Engineer: What surface does this nanobody cover on the Replication initiator A N-terminal domain-containing protein from Streptococcus?

Target: MTYIFEDNCYYIPKILFQDAYYQDLSIDAIVVYTILKDKQKEVTSKGWIDSEGNIYLAYRLSEMQKMFGVGKKKMINILRMLEEHNLIEREREGVFYGYSLPYRMYINEI

Starting binder: DVQLQASGGGSVQAGGSLRLSCVASQNLSSIYMLGWYRQVPGSQRERVALIARRGLFYAGSVEGRFTISRDNAKNSIYLQMNNLKPEDSAVYYCRADRIKSYWGQGTQVTVSS

Backbone model:
């Protein structure tokens, strides 16, 4: 029987489990990466595109905590782990005369 | 955007050596993931060697024979390939990650027995 509900799933890239480079990623980090990668498909309407045409995510840390159901410290550690493995890159949008802008988060391909 | 130009491929006998070069269009000092991959037609690209935040990584099949390095002054990355085997024959691609992944056009390595 062929499974037909593929549009309602997240797809975890097998390389995250198969390649020794990723062997120290926690399961939590792998799931977070997968979901964030999928969120890129949904952000076109939000205008999260930089001046060079790259899609980024601009979720606040608290929004990600709620999205993944984790505490602040754990969320920070997950994002650091993803960044250490080059799965994400984070840049501040900048500071303009006392205004701090949110981080831009770029989701890298494997 | 980063543009990558790979070169240094060619034909060699088994046991020989080659040095691949990849020149980047921008300064490499801000790039935290640089690598060499290879692909035989009809197969997926295989990671061969990597310079990353966490250090150097090599595929098991090339460890001890290949050395990846970079020269930030020349905006270049290199793959020194020693003791080449026929199974090393492939198109070799350089890769750089800066916000997204950039790939060189590839350079052919052919190792005859």
């Amino acid at each position: 029987m062929t499974y037909i509900f593929e549009d309602n799933c997240y797809y975890i890239p097998k390389i995250l489990f198969q390649d020794a480079y990723y062997q120290d990623l926690s399961i939590d980090a792998i799931v977070v990466y997968t979901i964030l990668k999928d969120k890129q498909k949904e952000v076109t309407s939000k205008g999260w595109i930089d001046s060079e045409g790259n899609i980024y995510l601009a979720y606040r840390l608290s929004e990600m905590q709620k999205m993944f159901g984790v505490g602040k410290k754990k969320m920070i550690n997950i994002l650091r782990m993803l960044e250490e493995h080059n799965l994400i890159e984070r840049e501040r949008e900048g500071v303009f005369y006392g205004y701090s802008l949110p981080y831009r988060m770029y989701i890298n391909e494997i | 955007d980063v543009q990558l130009q790979a070169s240094g491929g060619g034909s060699v006998q088994a046991g020989g050596s080659l040095r691949l070069s990849c020149v980047a269009s921008q300064n490499l000092s801000s790039i935290y993931m640089l690598g060499w991959y290879r692909q035989v037609p009809g197969s997926q690209r295989e990671r061969v060697a990597l310079i990353a935040r966490r250090g150097l990584f090599y595929a098991g099949s090339v460890e001890g024979r290949f050395t990846i390095s970079r020269d930030n002054a020349k905006n270049s990355i290199y793959l020194q390939m020693n003791n080449l085997k026929p199974e090393d024959s492939a198109v070799y691609y350089c890769r750089a990650d800066r916000i997204k992944s950039y790939w060189g056009q590839g350079t052919q390595v052919t190792v005859s027995s």

Analyst: A patch of helices, strands and loops that includes the chain's C-terminal end. Structures and binding outcomes here are all computed, not measured. Numbering runs sequentially along each chain, not by an antibody scheme.

Engineer: Binder I31 has no steady contact, R53 meets target E84 and the E83 backbone, and D97 grazes target E89 and E109. Would I31K+R53H+D97N strengthen binding?

Analyst: Yes, predicted binding gets much stronger, and all three carry forward. K31 forms salt bridges with target E89 and E91, H53 meets target E84 and N86, and N97 hydrogen-bonds to the target's E109 backbone. Charge pairing probably helps, but no mutation earns sole credit.

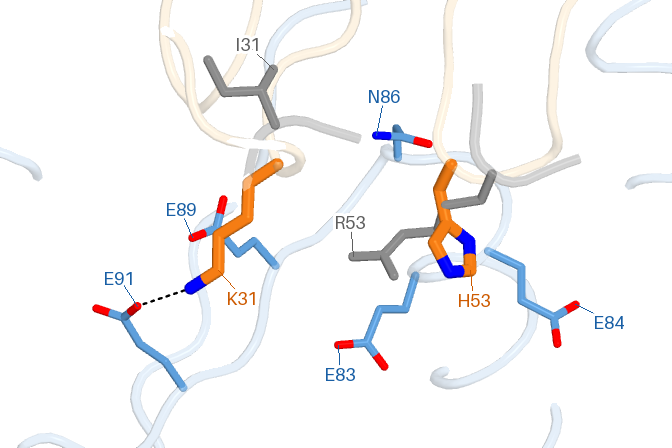
R53H and I31K near target E84, N86, E89 and E91, with old side chains gray, new ones orange and target residues blue. The close-ups each come from a single predicted structure, whose polar contacts are dashed; the discussion ignores those that don't recur across predictions.

Engineer: M33 rests against target Y21 and N86, and A52 against Y21. Any penalty from M33R+A52T?

Analyst: Yes, a predicted penalty, so both are dropped. T52 keeps its contact and R33 adds hydrogen bonds, including one to target Y22, but K31 loses its bridge to target E89. The larger residues may disturb the fit.

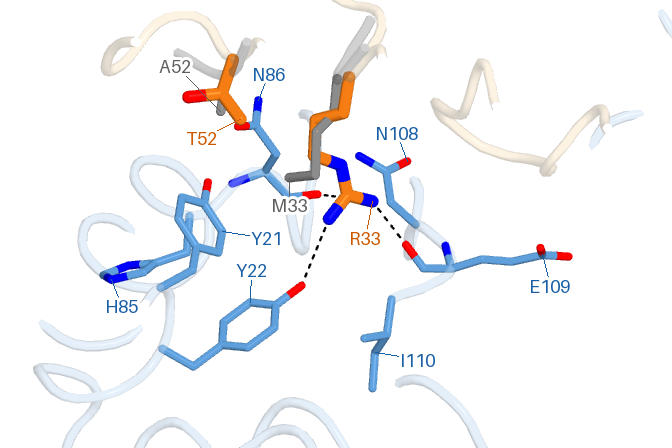
M33R and A52T near target Y21, Y22, N86 and E109.

Engineer: K31 pairs with target E89 and E91. R54 bridges to target D24, bonds to the Y21 backbone and touches E84 and H85. Does K31R+R54T improve on the best design so far?

Analyst: No, modelled affinity is poorer. R31 keeps both bridges, while T54 only brushes target Y21 and E84, so losing R54's reach and charge is the likelier cause.

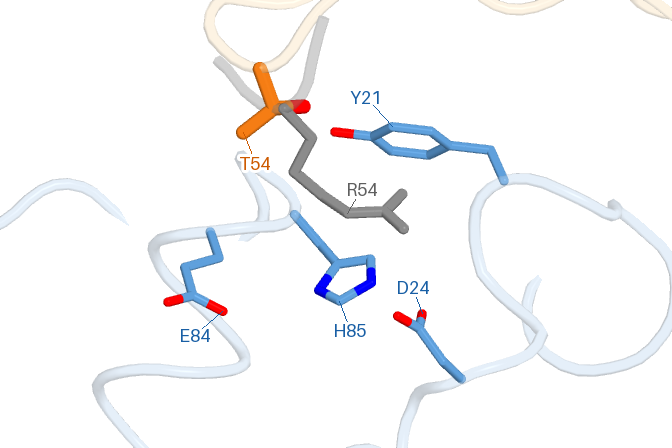
R54T near target Y21, D24, E84 and H85.

Engineer: H53 contacts target E84 and N86, and R98 pairs with target E89. With H53F+R98Y, would binding tighten?

Analyst: Yes, it is predicted to, and both are kept. F53 preserves those contacts, while Y98 lies against target E89 and hydrogen-bonds to E91. A ring with a hydroxyl may suit those glutamates, though either mutation could be responsible.

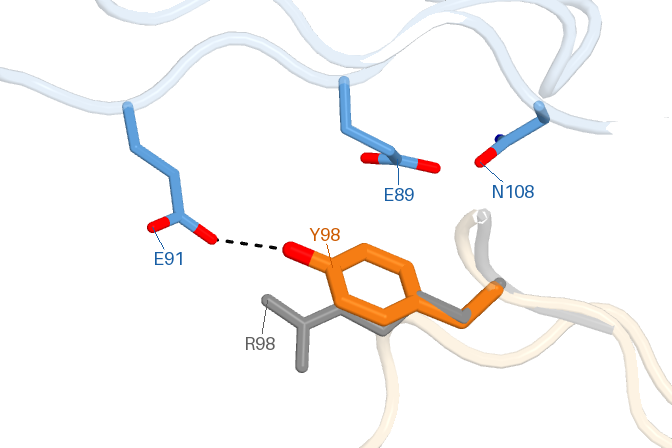
R98Y near target E89, E91 and N108.

Engineer: R95 hydrogen-bonds to the backbone of target I110. Any cost to R95F?

Analyst: Yes, computed binding weakens, so R95 stays. F95 makes no lasting contact, presumably because its ring cannot donate that bond.

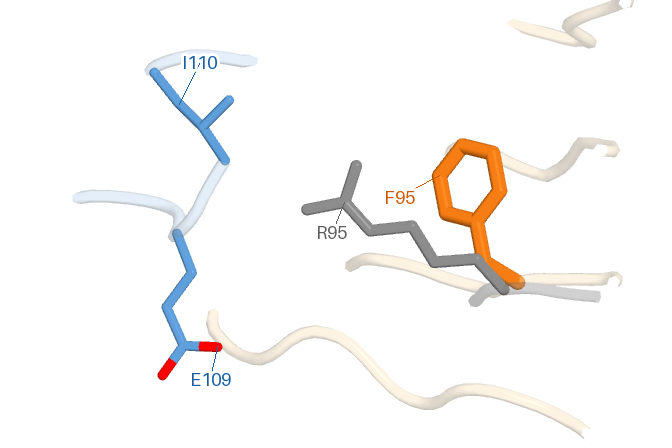
R95F near target E109 and I110.

Engineer: M33 sits against target Y21 and N86. Does M33Q give better affinity?

Analyst: No, poorer predicted affinity. Q33 hydrogen-bonds to target Y21, but backbone bonds to target N86 and E109 disappear elsewhere. Methionine may seat the loops better than polar glutamine.

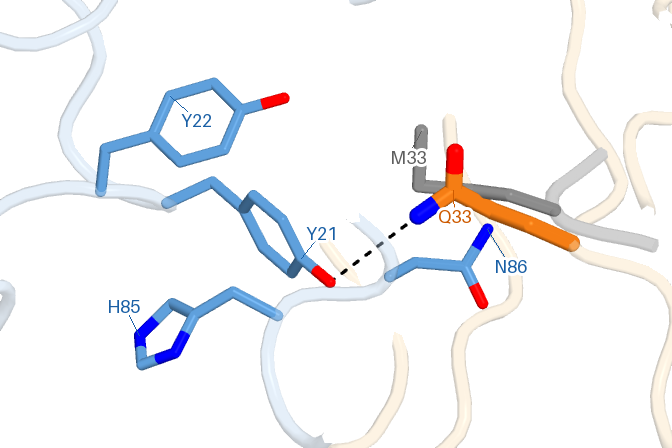
M33Q near target Y21 and N86.

Engineer: R54 holds target Y21 and D24. I99 nestles against target N54 and Y106, with backbone bonds to N108 and E109. Would R54Y+I99Q bind more strongly?

Analyst: No, it is expected to bind far more weakly. No reliable pose emerges, so new contacts are unknown. Losing either the salt bridge or the nonpolar packing could explain it.

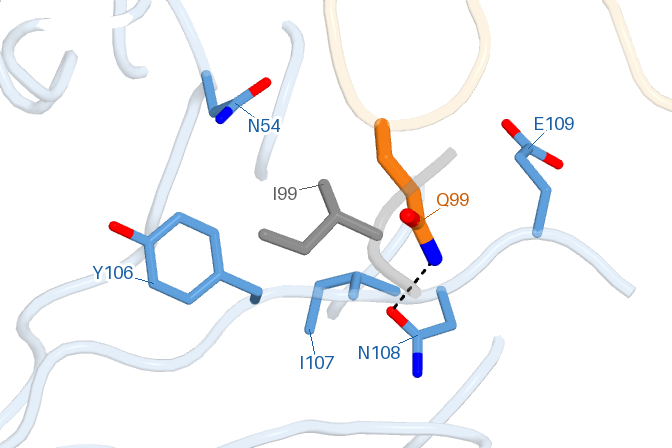
I99Q near target N54, Y106, N108 and E109.

Engineer: Any penalty from I99N alone, changing that contact with target N54 and Y106?

Analyst: Yes, a large predicted one, and the binder's placement is uncertain. This isolates I99, which stays. Its hydrophobic side chain probably anchors CDR3 in a way a polar amide cannot.

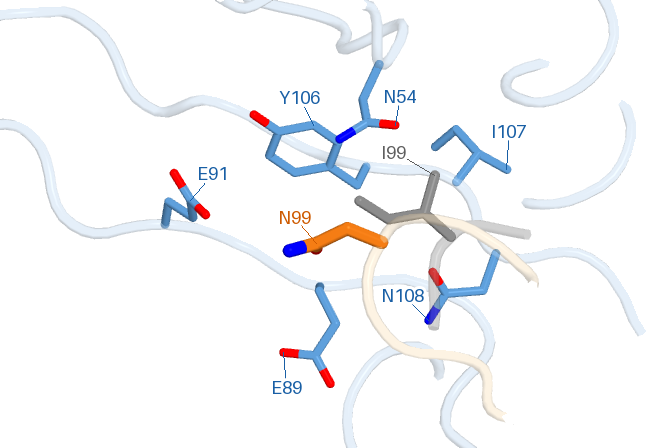
I99N near target N54, Y106 and N108.

Engineer: R54 engages target Y21 and D24, and R95 the target's I110 backbone. Does R54P+R95T raise affinity?

Analyst: No, modelled affinity falls sharply, with no dependable pose. Both arginines' bonds are probably lost, and proline may distort CDR2.

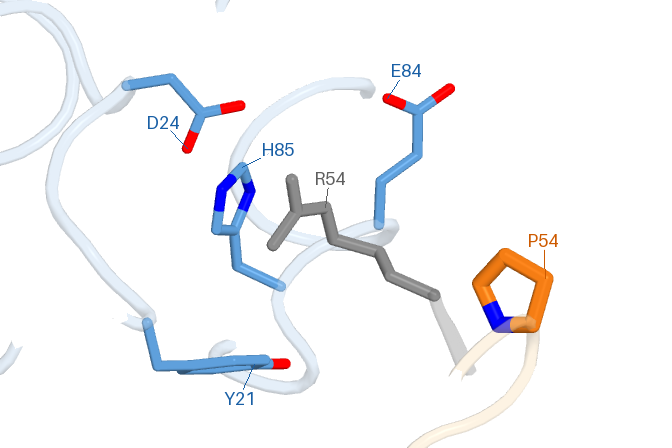
R54P, laid onto the earlier design's pose, near target Y21, D24, E84 and H85.

Engineer: F53 leans on target E84 and makes a backbone bond to N86. Would F53K strengthen binding?

Analyst: Yes, predicted binding strengthens, making this candidate the best design so far. K53 keeps that bond and forms salt bridges with target E83 and E89. A flexible, positive side chain seems suited to the space between these acids.

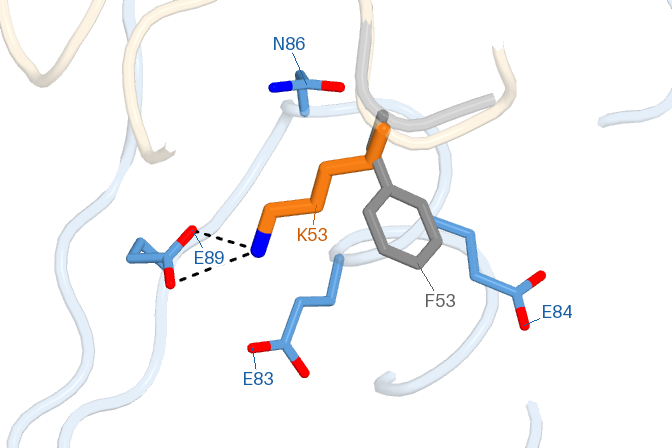
F53K near target E83, E84, N86 and E89.

Engineer: A52 and F57 touch target Y21, and S101's backbone bonds to target E109. Any cost to A52S+F57L+S101T?

Analyst: Yes, a computed cost, so none is kept. All three retain their contacts, which leaves the drop unexplained.

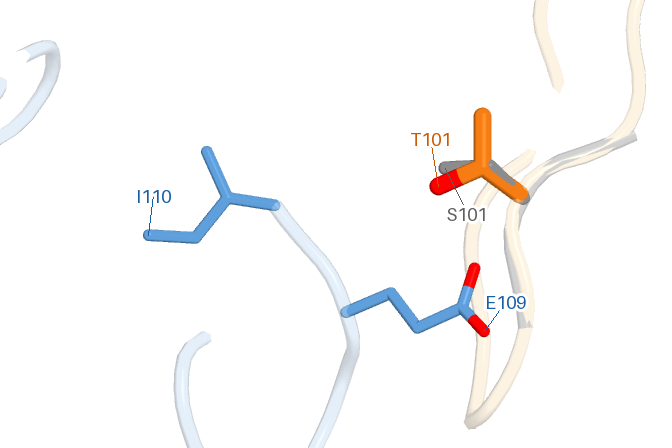
S101T near target E109 and I110.

Engineer: K31 touches target E89 and bridges to E91, while N97 bonds to the target's E109 backbone. Does K31R+N97R improve affinity?

Analyst: No, predicted affinity is poorer. R31 keeps the bridge but leaves target E89, while R97 adds contacts with target N86 and N108. The extra bulk may fit awkwardly, but the contacts offer no clear cause.

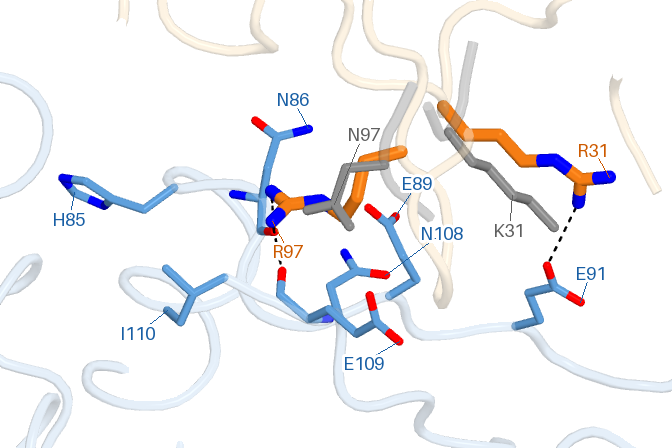
N97R and K31R near target N86, E89, E91 and E109.

Engineer: K53 pairs with target E83 and E89, and R54 with target D24. Would K53Q+R54P tighten binding?

Analyst: No, modelled binding weakens greatly. Q53 makes a backbone bond to target Y21, which P54 only skims. Their salt bridges vanish, as does K31's to target E91, suggesting lost charge pairing and perhaps a reshaped loop.

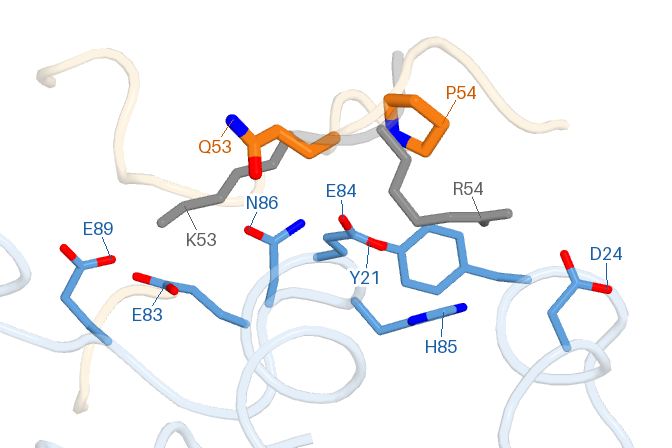
K53Q and R54P near target Y21, D24, E83 and E89.

Engineer: F57 lies against target Y21, and S101 bonds to target E109. Any penalty from F57W+S101F?

Analyst: Yes, a heavy predicted penalty, without a trustworthy pose. Either larger side chain might crowd the interface.

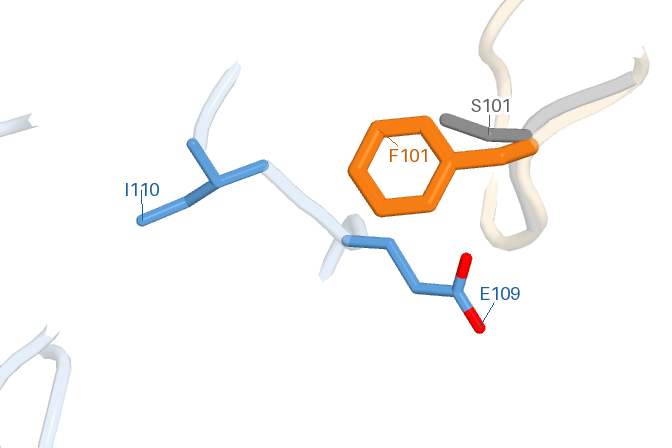
S101F, laid onto the earlier design's pose, near target E109 and I110.

Engineer: K31 and Y98 contact target E89 and E91, and N97 the target's E109 backbone. Does K31I+N97G+Y98R give better affinity?

Analyst: No, far poorer computed affinity, and the pose is unresolved. Several polar contacts probably go together, and glycine may loosen CDR3.

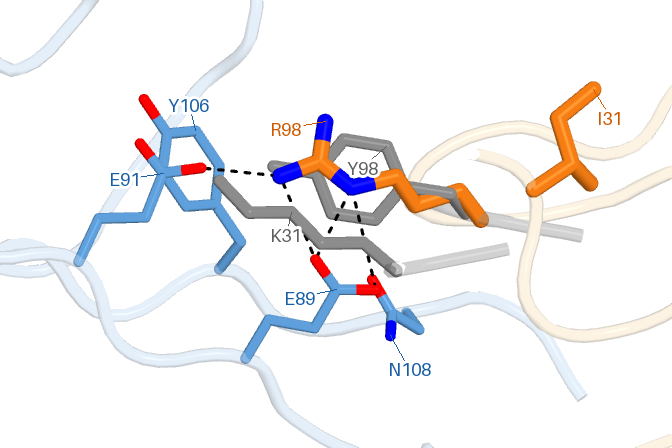
Y98R and K31I near target E89 and E91.

Engineer: A52 touches target Y21, L56 has no stable contact, and Y98 meets target E89 and E91. Would A52S+L56T+Y98R strengthen binding?

Analyst: No, it is predicted to weaken instead. S52 hydrogen-bonds to target Y21, and T56 stays uninvolved. R98 and K31 now bridge to target E89 while K53 lets go, so the positive charges may compete, though no mutation is isolated.

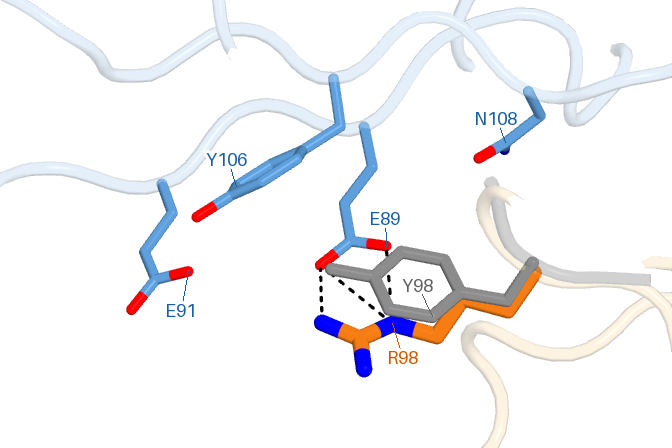
Y98R near target E89, E91, Y106 and N108.

Engineer: Which candidate is best overall?

Analyst: The one carrying I31K+R53K+D97N+R98Y relative to the start. It is predicted to bind far better, with a confidently modelled interface.

Final binder: DVQLQASGGGSVQAGGSLRLSCVASQNLSSKYMLGWYRQVPGSQRERVALIAKRGLFYAGSVEGRFTISRDNAKNSIYLQMNNLKPEDSAVYYCRANYIKSYWGQGTQVTVSS

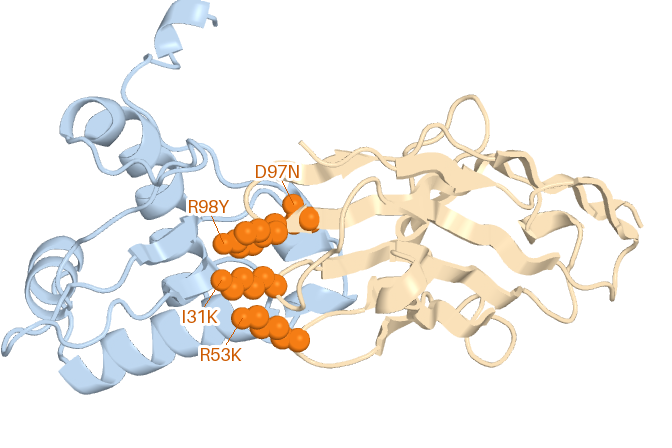
The final complex, with the target pale blue, the binder pale orange and side chains that differ from the start as orange spheres.

Engineer: What does this target want from a binder?

Analyst: The predictions favor well-placed positive charges facing its acids: binder K31 at target E91, K53 between target E83 and E89, R54 at target D24, and the unvaried framework R47 at target D19.

They also favor nonpolar packing, with binder M33, L50, A52 and F57 around target Y21, and especially I99 against target N54 and Y106. Hydrogen-bond donors complete the interface, with R95 and N97 reaching the target's terminal backbone and Y98 reaching target E91.

Single mutations argue against polar amides at binder positions 33 and 99, and against phenylalanine at 95. Combined ones suggest, less certainly, avoiding replacement of R54, larger residues at 57 and 101, and extra arginines that merely add contacts.